# Design review: a minibinder for a Pseudomonas response regulator

## The target surface

The binder covers a helix and a neighbouring loop region on a Pseudomonas response regulator, where exposed hydrophobic side chains lie beside a row of glutamates. Nothing here has been tested at the bench: structures and effects on binding alike are model predictions.

Target sequence: MREFDAVTGVPLATEPARLKVLIAEDDELLRWIAEEVVEQLGLGVVSFECADEAITYMRANPDEVSMVVTDYIMPGELDGWEFAKQVCRKWPEVPVILTTGSAGESEGNIRFLQKPWQIGELTDLIRSAVAAIQRRQQR

Starting binder, 67 residues: DSSKEEEIKIIMLRVLLRWANGKISEEELVEAMKEIKKEFKVDEETFKSLFRQAISFLLEIINARNQ

A model of the two together, with the target as the first chain:
């Protein structure tokens, strides 16, 4: 049973919920690297091997994911680009960082991280997206 | 033993630093980690733990430079 604040009617976890980053990456080692980056930034993390599982999670938990980091090419029915577009359409406030081997230009809330990328670049993109989310929430 | 585990973490960190500095590709990083796991005969649970600790050390180094 979820507990609620008797005054506001919101869940008792009234401390600001930690921002949660969803990672979709099929390579086990690269997935662990991304998880650690997110955790070191003080953020929550959930990760999946494919976009199909990731989108299923987001549909079941519509308000839990603050940001998505996805690889472009993964096994399954959805590739990372199609996944990113669905996220942008269904959750327009959720930024997406899409890692790709091709140069791309940002589209909507999708930011591209061109391979070969460095761990510092990923960290900086996540930090920048968090700052933008926080600024929007402070309005 | 903990001495062996520290040796493995140092080797992992060295590889991770090369990757972080652009000296090797992400494919080369993945291959190097597979070779470490094979050479030291590290089980999956231990390998994951040591690898995540090595990444944590790398990120601490990066954060210290940014201060």
């Amino acid at each position: 049973m979820r507990e609620f604040d008797a005054v506001t009617g919101v869940p008792l976890a009234t401390e600001p919920a930690r921002l949660k980053v969803l990672i979709a990456e099929d390579d086990e080692l690269l997935r662990w690297i991304a998880e650690e980056v997110v955790e070191q930034l003080g953020l929550g993390v959930v990760s999946f091997e494919c976009a199909d599982e990731a989108i299923t999670y987001m549909r079941a938990n519509p308000d839990e994911v603050s940001m998505v980091v996805t690889d472009y090419i993964m096994p399954g029915e959805l590739d990372g680009w199609e996944f990113a577009k669905q996220v942008c359409r269904k959750w327009p406030e959720v930024p997406v960082i899409l890692t790709t081997g091709s140069a791309g230009e940002s589209e909507g809330n999708i930011r591209f991280l061109q391979k070969p990328w460095q761990i510092g670049e990923l960290t900086d993109l996540i930090r920048s997206a968090v700052a933008a989310i926080q600024r929007r929430q402070q309005r | 033993d903990s001495s062996k585990e520290e040796e493995i973490k140092i080797i992992m960190l060295r590889v991770l630093l090369r990757w972080a500095n652009g000296k090797i590709s992400e494919e080369e990083l993945v291959e190097a980690m597979k070779e470490i796991k094979k050479e030291f005969k590290v089980d999956e649970e231990t390998f994951k733990s040591l690898f995540r600790q090595a990444i944590s050390f790398l990120l601490e180094i990066i954060n210290a430079r940014n201060q």

The target helix presents Leu29, Leu30, Trp32, Ile33 and Val37, bordered by Glu28, Glu35, Glu36, Glu39 and Gln40. Next to it are the loop residues Trp117 and Gln118, then Ile119 at the start of another helix. The binder lays its helix 3 along this surface, with further contacts from helix 2 and from Trp19 in helix 1. Mutations always refer to the binder, and each candidate is compared with the parent sequence, the best design up to that point.

## Helix 3 and the edges of the site

R52K/L58Y is predicted to render the binder less potent at binding the target. In helix 3, Lys52 keeps the arginine's salt bridges to target Glu35, Glu36 and Glu39 and also rests against Glu36. Tyr58 meets target Ile119 as the leucine did. These contacts do not explain the loss, and both mutations are dropped.

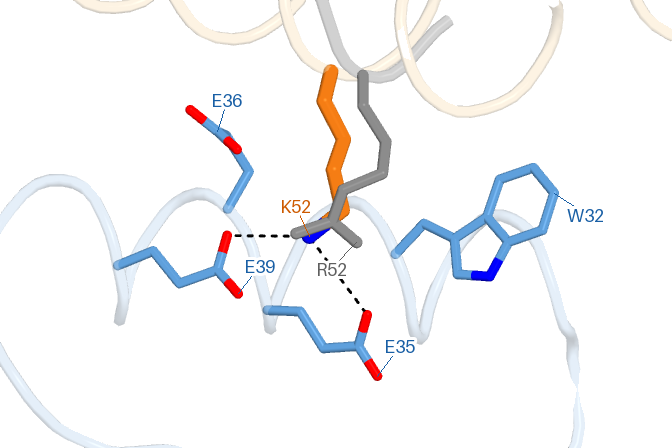
R52K beside target Trp32, Glu35, Glu36 and Glu39, with the old side chain gray, the new one orange and target residues blue, as in all close-ups. Each close-up shows one of several predicted models, with close polar atoms joined by dashes; the text goes by what most predictions agree on, which may be fewer bonds.

The L59E variant is predicted to bind far less strongly. Binder Leu59 sits among target Glu36, Val37, Gln40 and Ile119, whereas with glutamate the model finds no reliable placement for the binder. A likely cause is that the carboxylate would be partly buried against hydrophobic groups and close to another acid.

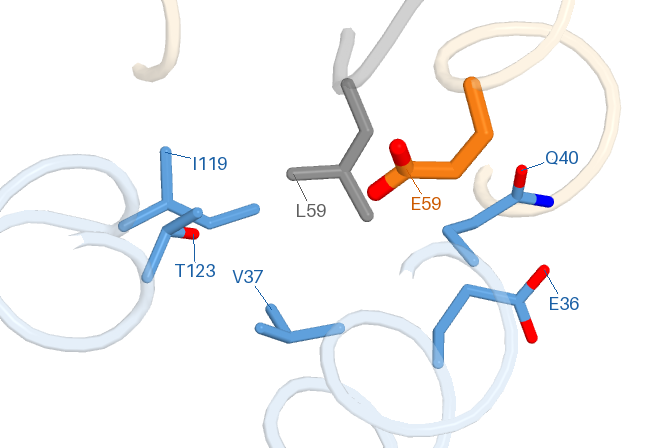
L59E with target Glu36, Val37, Gln40, Ile119 and Thr123.

Honestly, the E26L/R52K mutant looks like an improvement in the prediction. In helix 2, Leu26 gives up the glutamate's salt bridge to target Lys115 but still touches target Leu30. Lys52 retains the bridges to the glutamate row, while binder Phe47 loses contact with target Leu29. Leucine may suit its hydrophobic neighbour better, though neither mutation is tested alone. Both enter the parent sequence.

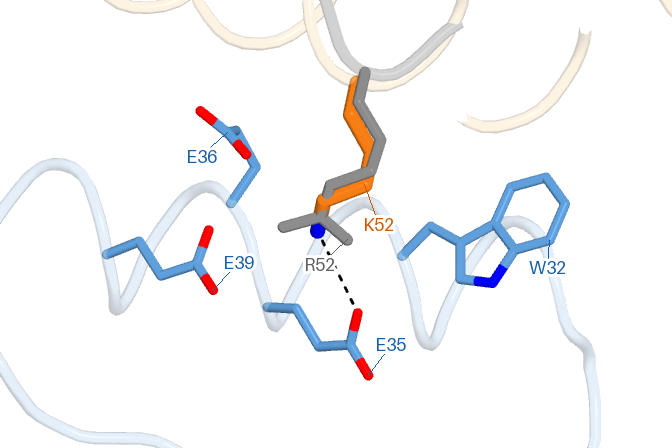
R52K with target Trp32, Glu35, Glu36 and Glu39.

A20M is worth a look, because it barely moves predicted binding to the target. Alanine at this helix 1 position only grazes target Gln118, and the longer methionine does no more. Ala20 stays.

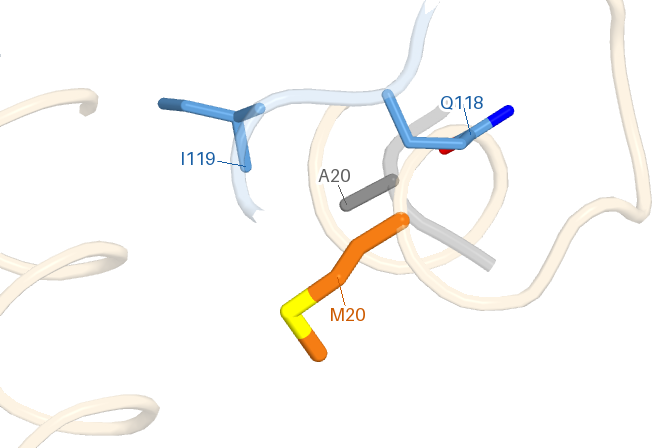
A20M near target Gln118 and Ile119.

The L59V substitution reduces predicted affinity for the target. Valine reaches the same target residues as leucine. Elsewhere, binder Ser56 gains a hydrogen bond to target Glu36 and binder Ile62 meets target Ile119, while binder Val30 loses target Leu29. The shorter, branched side chain may fill the space less well, and it is less favorable in a helix. Leu59 stays.

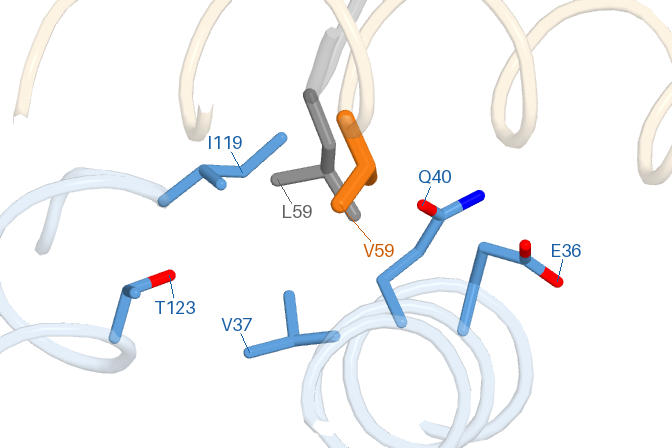
L59V among target Glu36, Val37, Gln40, Ile119 and Thr123.

K48T/I62Y is expected to render the binder much less potent, and the model no longer docks it convincingly. In the parent sequence, helix 3 lays Lys48 against target Trp32, and Ile62 just brushes target Ile119. Threonine may be too short to cover the indole, or tyrosine too bulky for its place; the pair cannot be separated. Neither is kept.

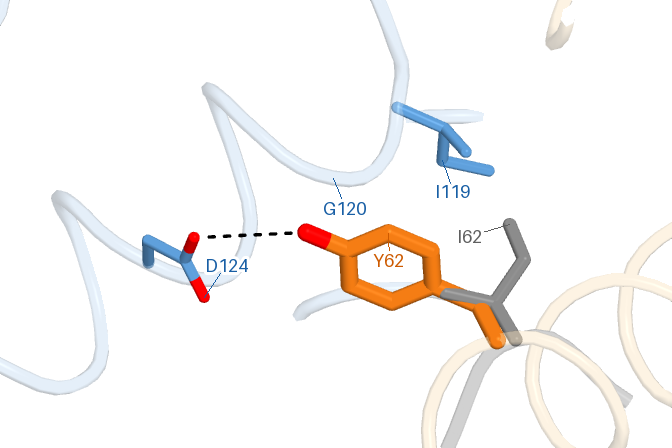
I62Y near target Ile119, Gly120 and Asp124.

The K52F variant is computed to bind much less strongly. Phenylalanine lies against target Trp32 and Glu36 but forfeits the salt bridges to Glu35, Glu36 and Glu39, and binder Ser56 slips away from Glu36. Both lysine and arginine make those bridges, so the inference is that this acidic patch needs a positive charge more than extra hydrophobic contact.

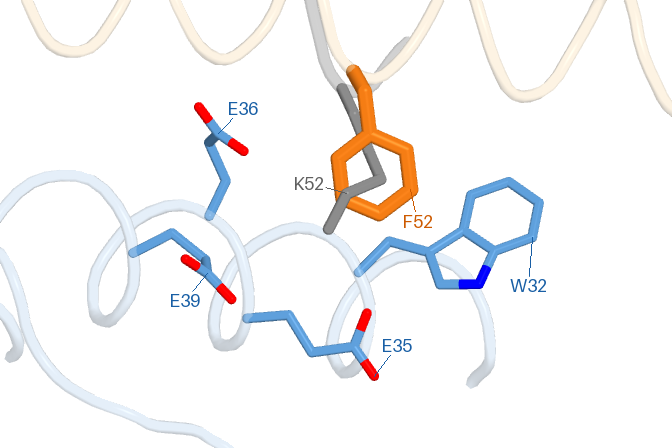
K52F facing target Trp32, Glu35, Glu36 and Glu39.

## The periphery and the middle of the interface

Honestly, the K9R/K23E/S56A/N63E mutant looks like a step forward in predicted binding. Position 9 in helix 1 and position 23 in the following loop make no lasting target contact before or after. In helix 3, Ala56 trades the serine's hydrogen bond to target Gln40 for close contact with it and still touches Glu36. Glu63 forms a salt bridge to target Arg127, where asparagine had no partner. That bridge and alanine's helix preference are plausible contributors, but the credit belongs to the set, which joins the parent sequence.

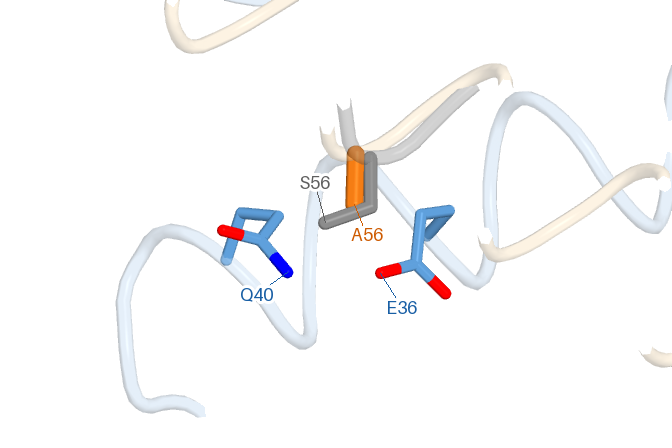
S56A beside target Glu36 and Gln40.

I8V is worth a look, because it leaves computed binding about where it was. Neither side chain at this helix 1 position engages the target, so removing a methyl group has little to act on. Ile8 stays.

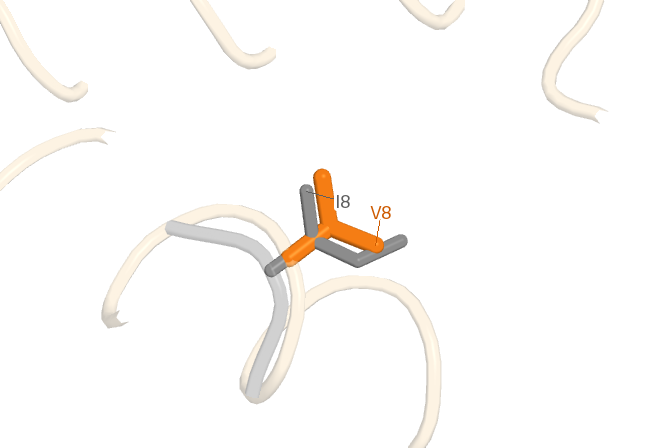
I8V, with no target residue close enough to be drawn.

The W19R/E44V/F51T/E63R substitutions sharply reduce predicted affinity and leave the binding mode uncertain. In the parent sequence, Trp19 touches target Ile33 and Ile119, and Phe51 in helix 3 covers target Leu29, Trp32 and Ile33. Both rings give way to polar groups, and Arg63 would put a positive charge where glutamate paired with target Arg127. Removing binder Glu44 from beside target Glu28 should ease repulsion, but does not rescue the set, which is discarded.

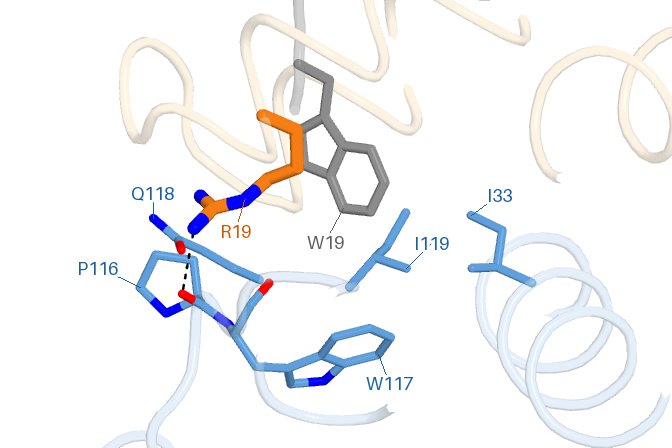
W19R with target Ile33, Pro116, Trp117, Gln118 and Ile119.

K34R is predicted to render the binder neither more nor less potent. The swap preserves the charge in helix 2, and neither residue holds a steady contact with the target here. Lys34 stays.

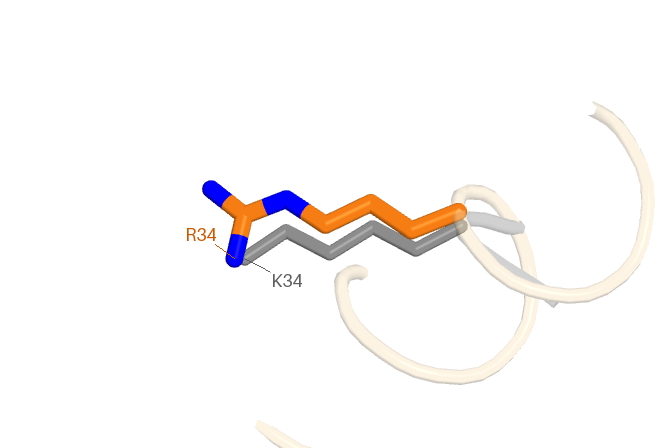
K34R, with no target residue within drawing range.

The E44M/F47V/F51I/I55P variant is predicted to bind less strongly and to dock differently. Met44 replaces a like-charge encounter with contacts to target Glu28 and Leu29, and Val47 touches target Leu29 where phenylalanine touched Trp32. Ile51 keeps target Leu29 and Trp32 but loses Ile33. Pro55 has none of the isoleucine's contacts with target Ile33, Glu36 and Ile119. Smaller side chains and a proline within helix 3 could both spoil the fit. None is retained.

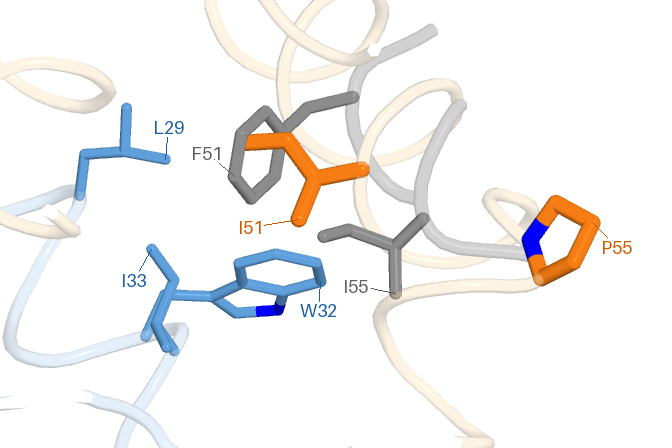
F51I and I55P near target Leu29, Trp32 and Ile33, with the old binder laid onto the new pose.

## Helix 2 and the target's leucine pair

Honestly, the V30L/E60R mutant looks like an improvement in the model. Binder Val30 touches only target Leu29, while the longer leucine reaches target Leu30 as well. Binder Trp19 also picks up target Trp117, and binder Phe47 regains target Leu29. Position 60 in helix 3 has no stable target partner either way. Fuller coverage of the leucine pair is a reasonable explanation, though an effect of the charge reversal cannot be excluded. Both mutations are carried forward.

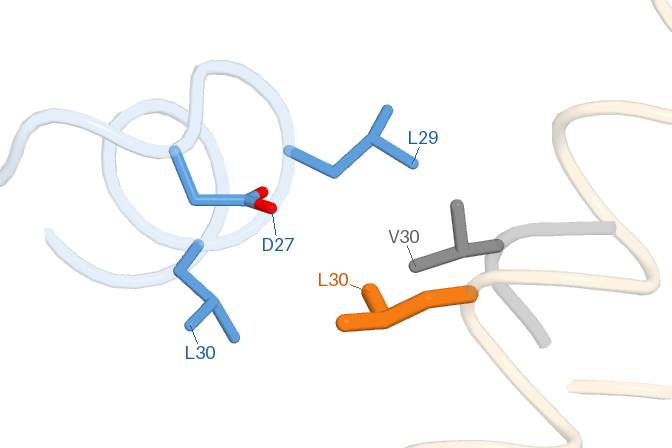
V30L beside target Asp27, Leu29 and Leu30.

M33I is worth a look, because it improves predicted binding to the target. Methionine only skims target Leu29, whereas isoleucine sits firmly against it. Binder Trp19 gains a backbone hydrogen bond to target Gln118, although binder Ile55 loses target Ile119. The stiffer, branched side chain seems to fit this spot better, and M33I enters the parent sequence.

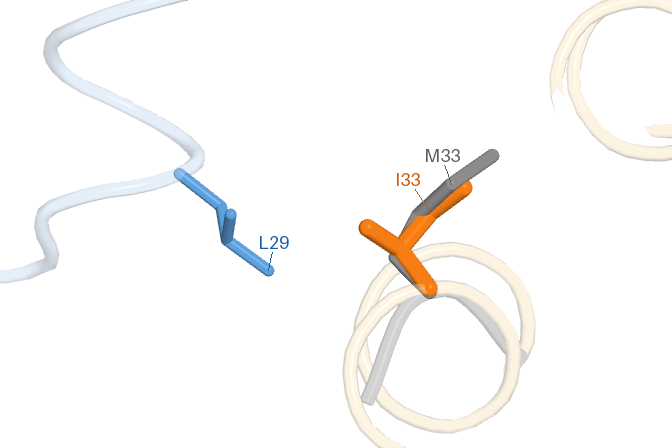
M33I next to target Leu29.

The L26G substitution reduces modelled affinity for the target. Binder Leu26 now rests on target Leu30 and Trp117, and glycine reaches neither. The hydrogen bond from binder Trp19 to target Gln118 also goes, as does the contact of binder Phe47 with target Leu29. This suggests that the leucine helps seat the wider interface, though glycine may also loosen helix 2. Leu26 stays.

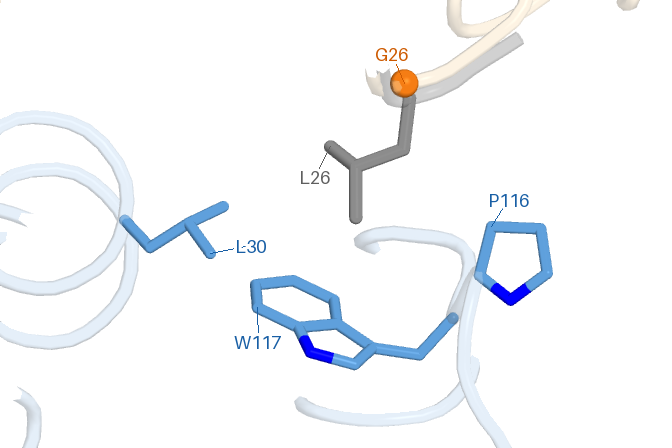
L26G with target Leu30, Pro116 and Trp117.

## The aromatic positions and their neighbours

W19F/V42L/E44A/F51N is expected to render the binder far less potent. Phe19 loses the tryptophan's hold on target Trp117, Gln118 and Ile119, and Asn51 keeps only Trp32 of the phenylalanine's partners. Ala44 removes the like charge near target Glu28, and loop position 42 remains out of contact. Other contacts shuffle: binder Leu29, Leu30 and Ile55 gain partners, while binder Lys34, Phe47 and Lys52 lose some. The two aromatic replacements are the likeliest causes, and the set is dropped.

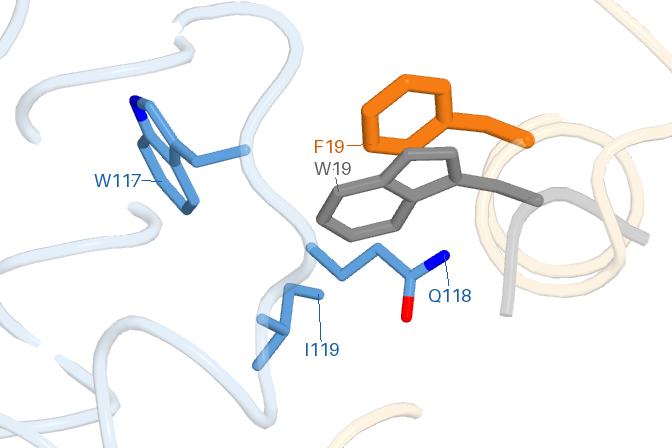
W19F near target Trp117, Gln118 and Ile119.

The E44L/F51R variant is expected to bind far less strongly, and its position on the target cannot be predicted with confidence. Leucine removes the acid near target Glu28, but arginine brings a charge to where Phe51 covered target Leu29, Trp32 and Ile33. Burying that charge would presumably be costly. The parent sequence stands.

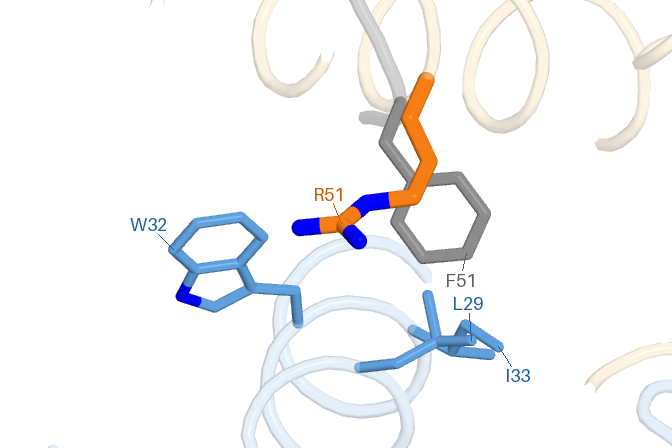
F51R among target Leu29, Trp32 and Ile33.

Honestly, the K48R/F51L mutant looks like a large step backward in predicted binding. Arg48 stays against target Trp32 and adds a salt bridge to Glu35. Leu51, however, only grazes target Leu29 and Trp32 and misses Ile33, and binder Phe47 loses target Leu29. Hydrophobicity alone appears insufficient at position 51, although K48R is not tested separately. Neither is kept.

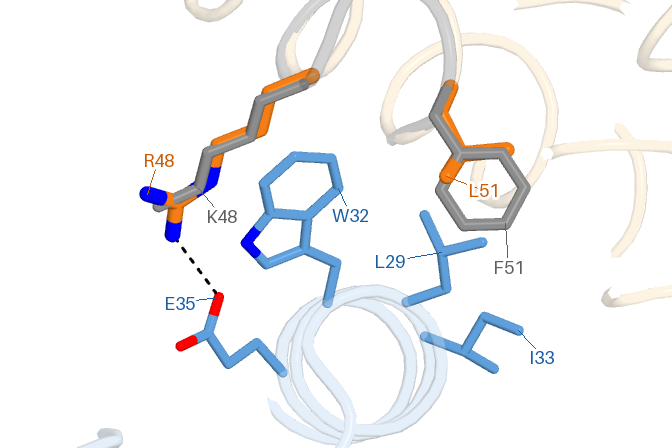
F51L and K48R with target Leu29, Trp32, Ile33 and Glu35.

W19Q/L26I/E44H/I55H is worth a look, because it severely impairs predicted binding, leaving no dependable complex. Glutamine replaces the tryptophan at target Trp117, Gln118 and Ile119, and isoleucine reshapes the side chain facing target Leu30 and Trp117. Histidines replace the acid near target Glu28 and the isoleucine against target Ile33 and Glu36. The loss of hydrophobic surface may be responsible, but no single mutation can be blamed. None is adopted.

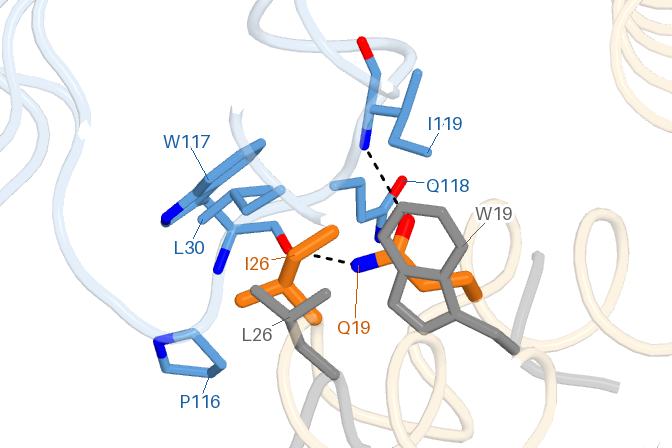
W19Q and L26I with target Leu30, Pro116, Trp117, Gln118 and Ile119.

## What the target wants from a binder

The best design is the parent sequence established by M33I, carrying K9R/K23E/E26L/V30L/M33I/R52K/S56A/E60R/N63E. It is predicted to bind far better than the starting binder, through a confidently modelled interface.

Best design: DSSKEEEIRIIMLRVLLRWANGEISLEELLEAIKEIKKEFKVDEETFKSLFKQAIAFLLRIIEARNQ

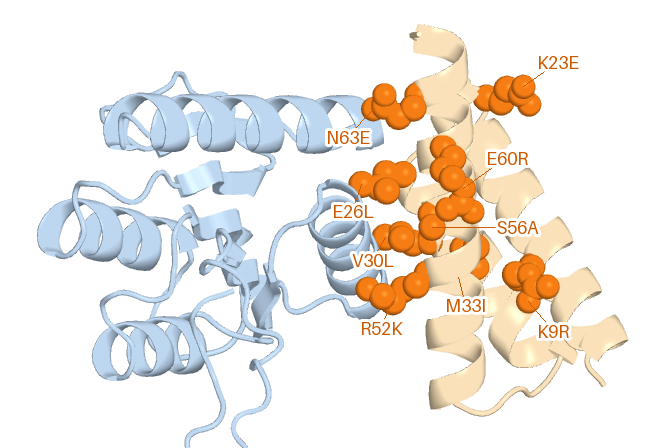
The whole final complex, with the target pale blue, the binder pale orange and side chains that differ from the start shown as orange spheres.

The predictions favor close hydrophobic coverage of the target's Leu29, Leu30, Trp32 and Ile33. The binder supplies it with Leu26, Leu30 and Ile33 in helix 2, and Phe47, Phe51, Ile55 and the long Lys48 side chain in helix 3. Binder Trp19 holds the target's Trp117 to Ile119 stretch, and binder Leu59 fits by target Val37 and Ile119 better than valine or glutamate. Every candidate replacing Trp19 or Phe51 fares worse, though always with other mutations present.

At the rim, the predictions favor a positive side chain at binder position 52, facing target Glu35, Glu36 and Glu39. Binder Ala56 by target Gln40 and binder Glu63 opposite target Arg127 belong to a favorable set. The like-charge approach of binder Glu44 to target Glu28 remains an open question, since that residue is never changed alone.

The changes to avoid, on these predictions, are putting charge into the hydrophobic contacts, shrinking the side chains that fill them, placing proline in helix 3 and giving up the positive charge opposite the glutamate row.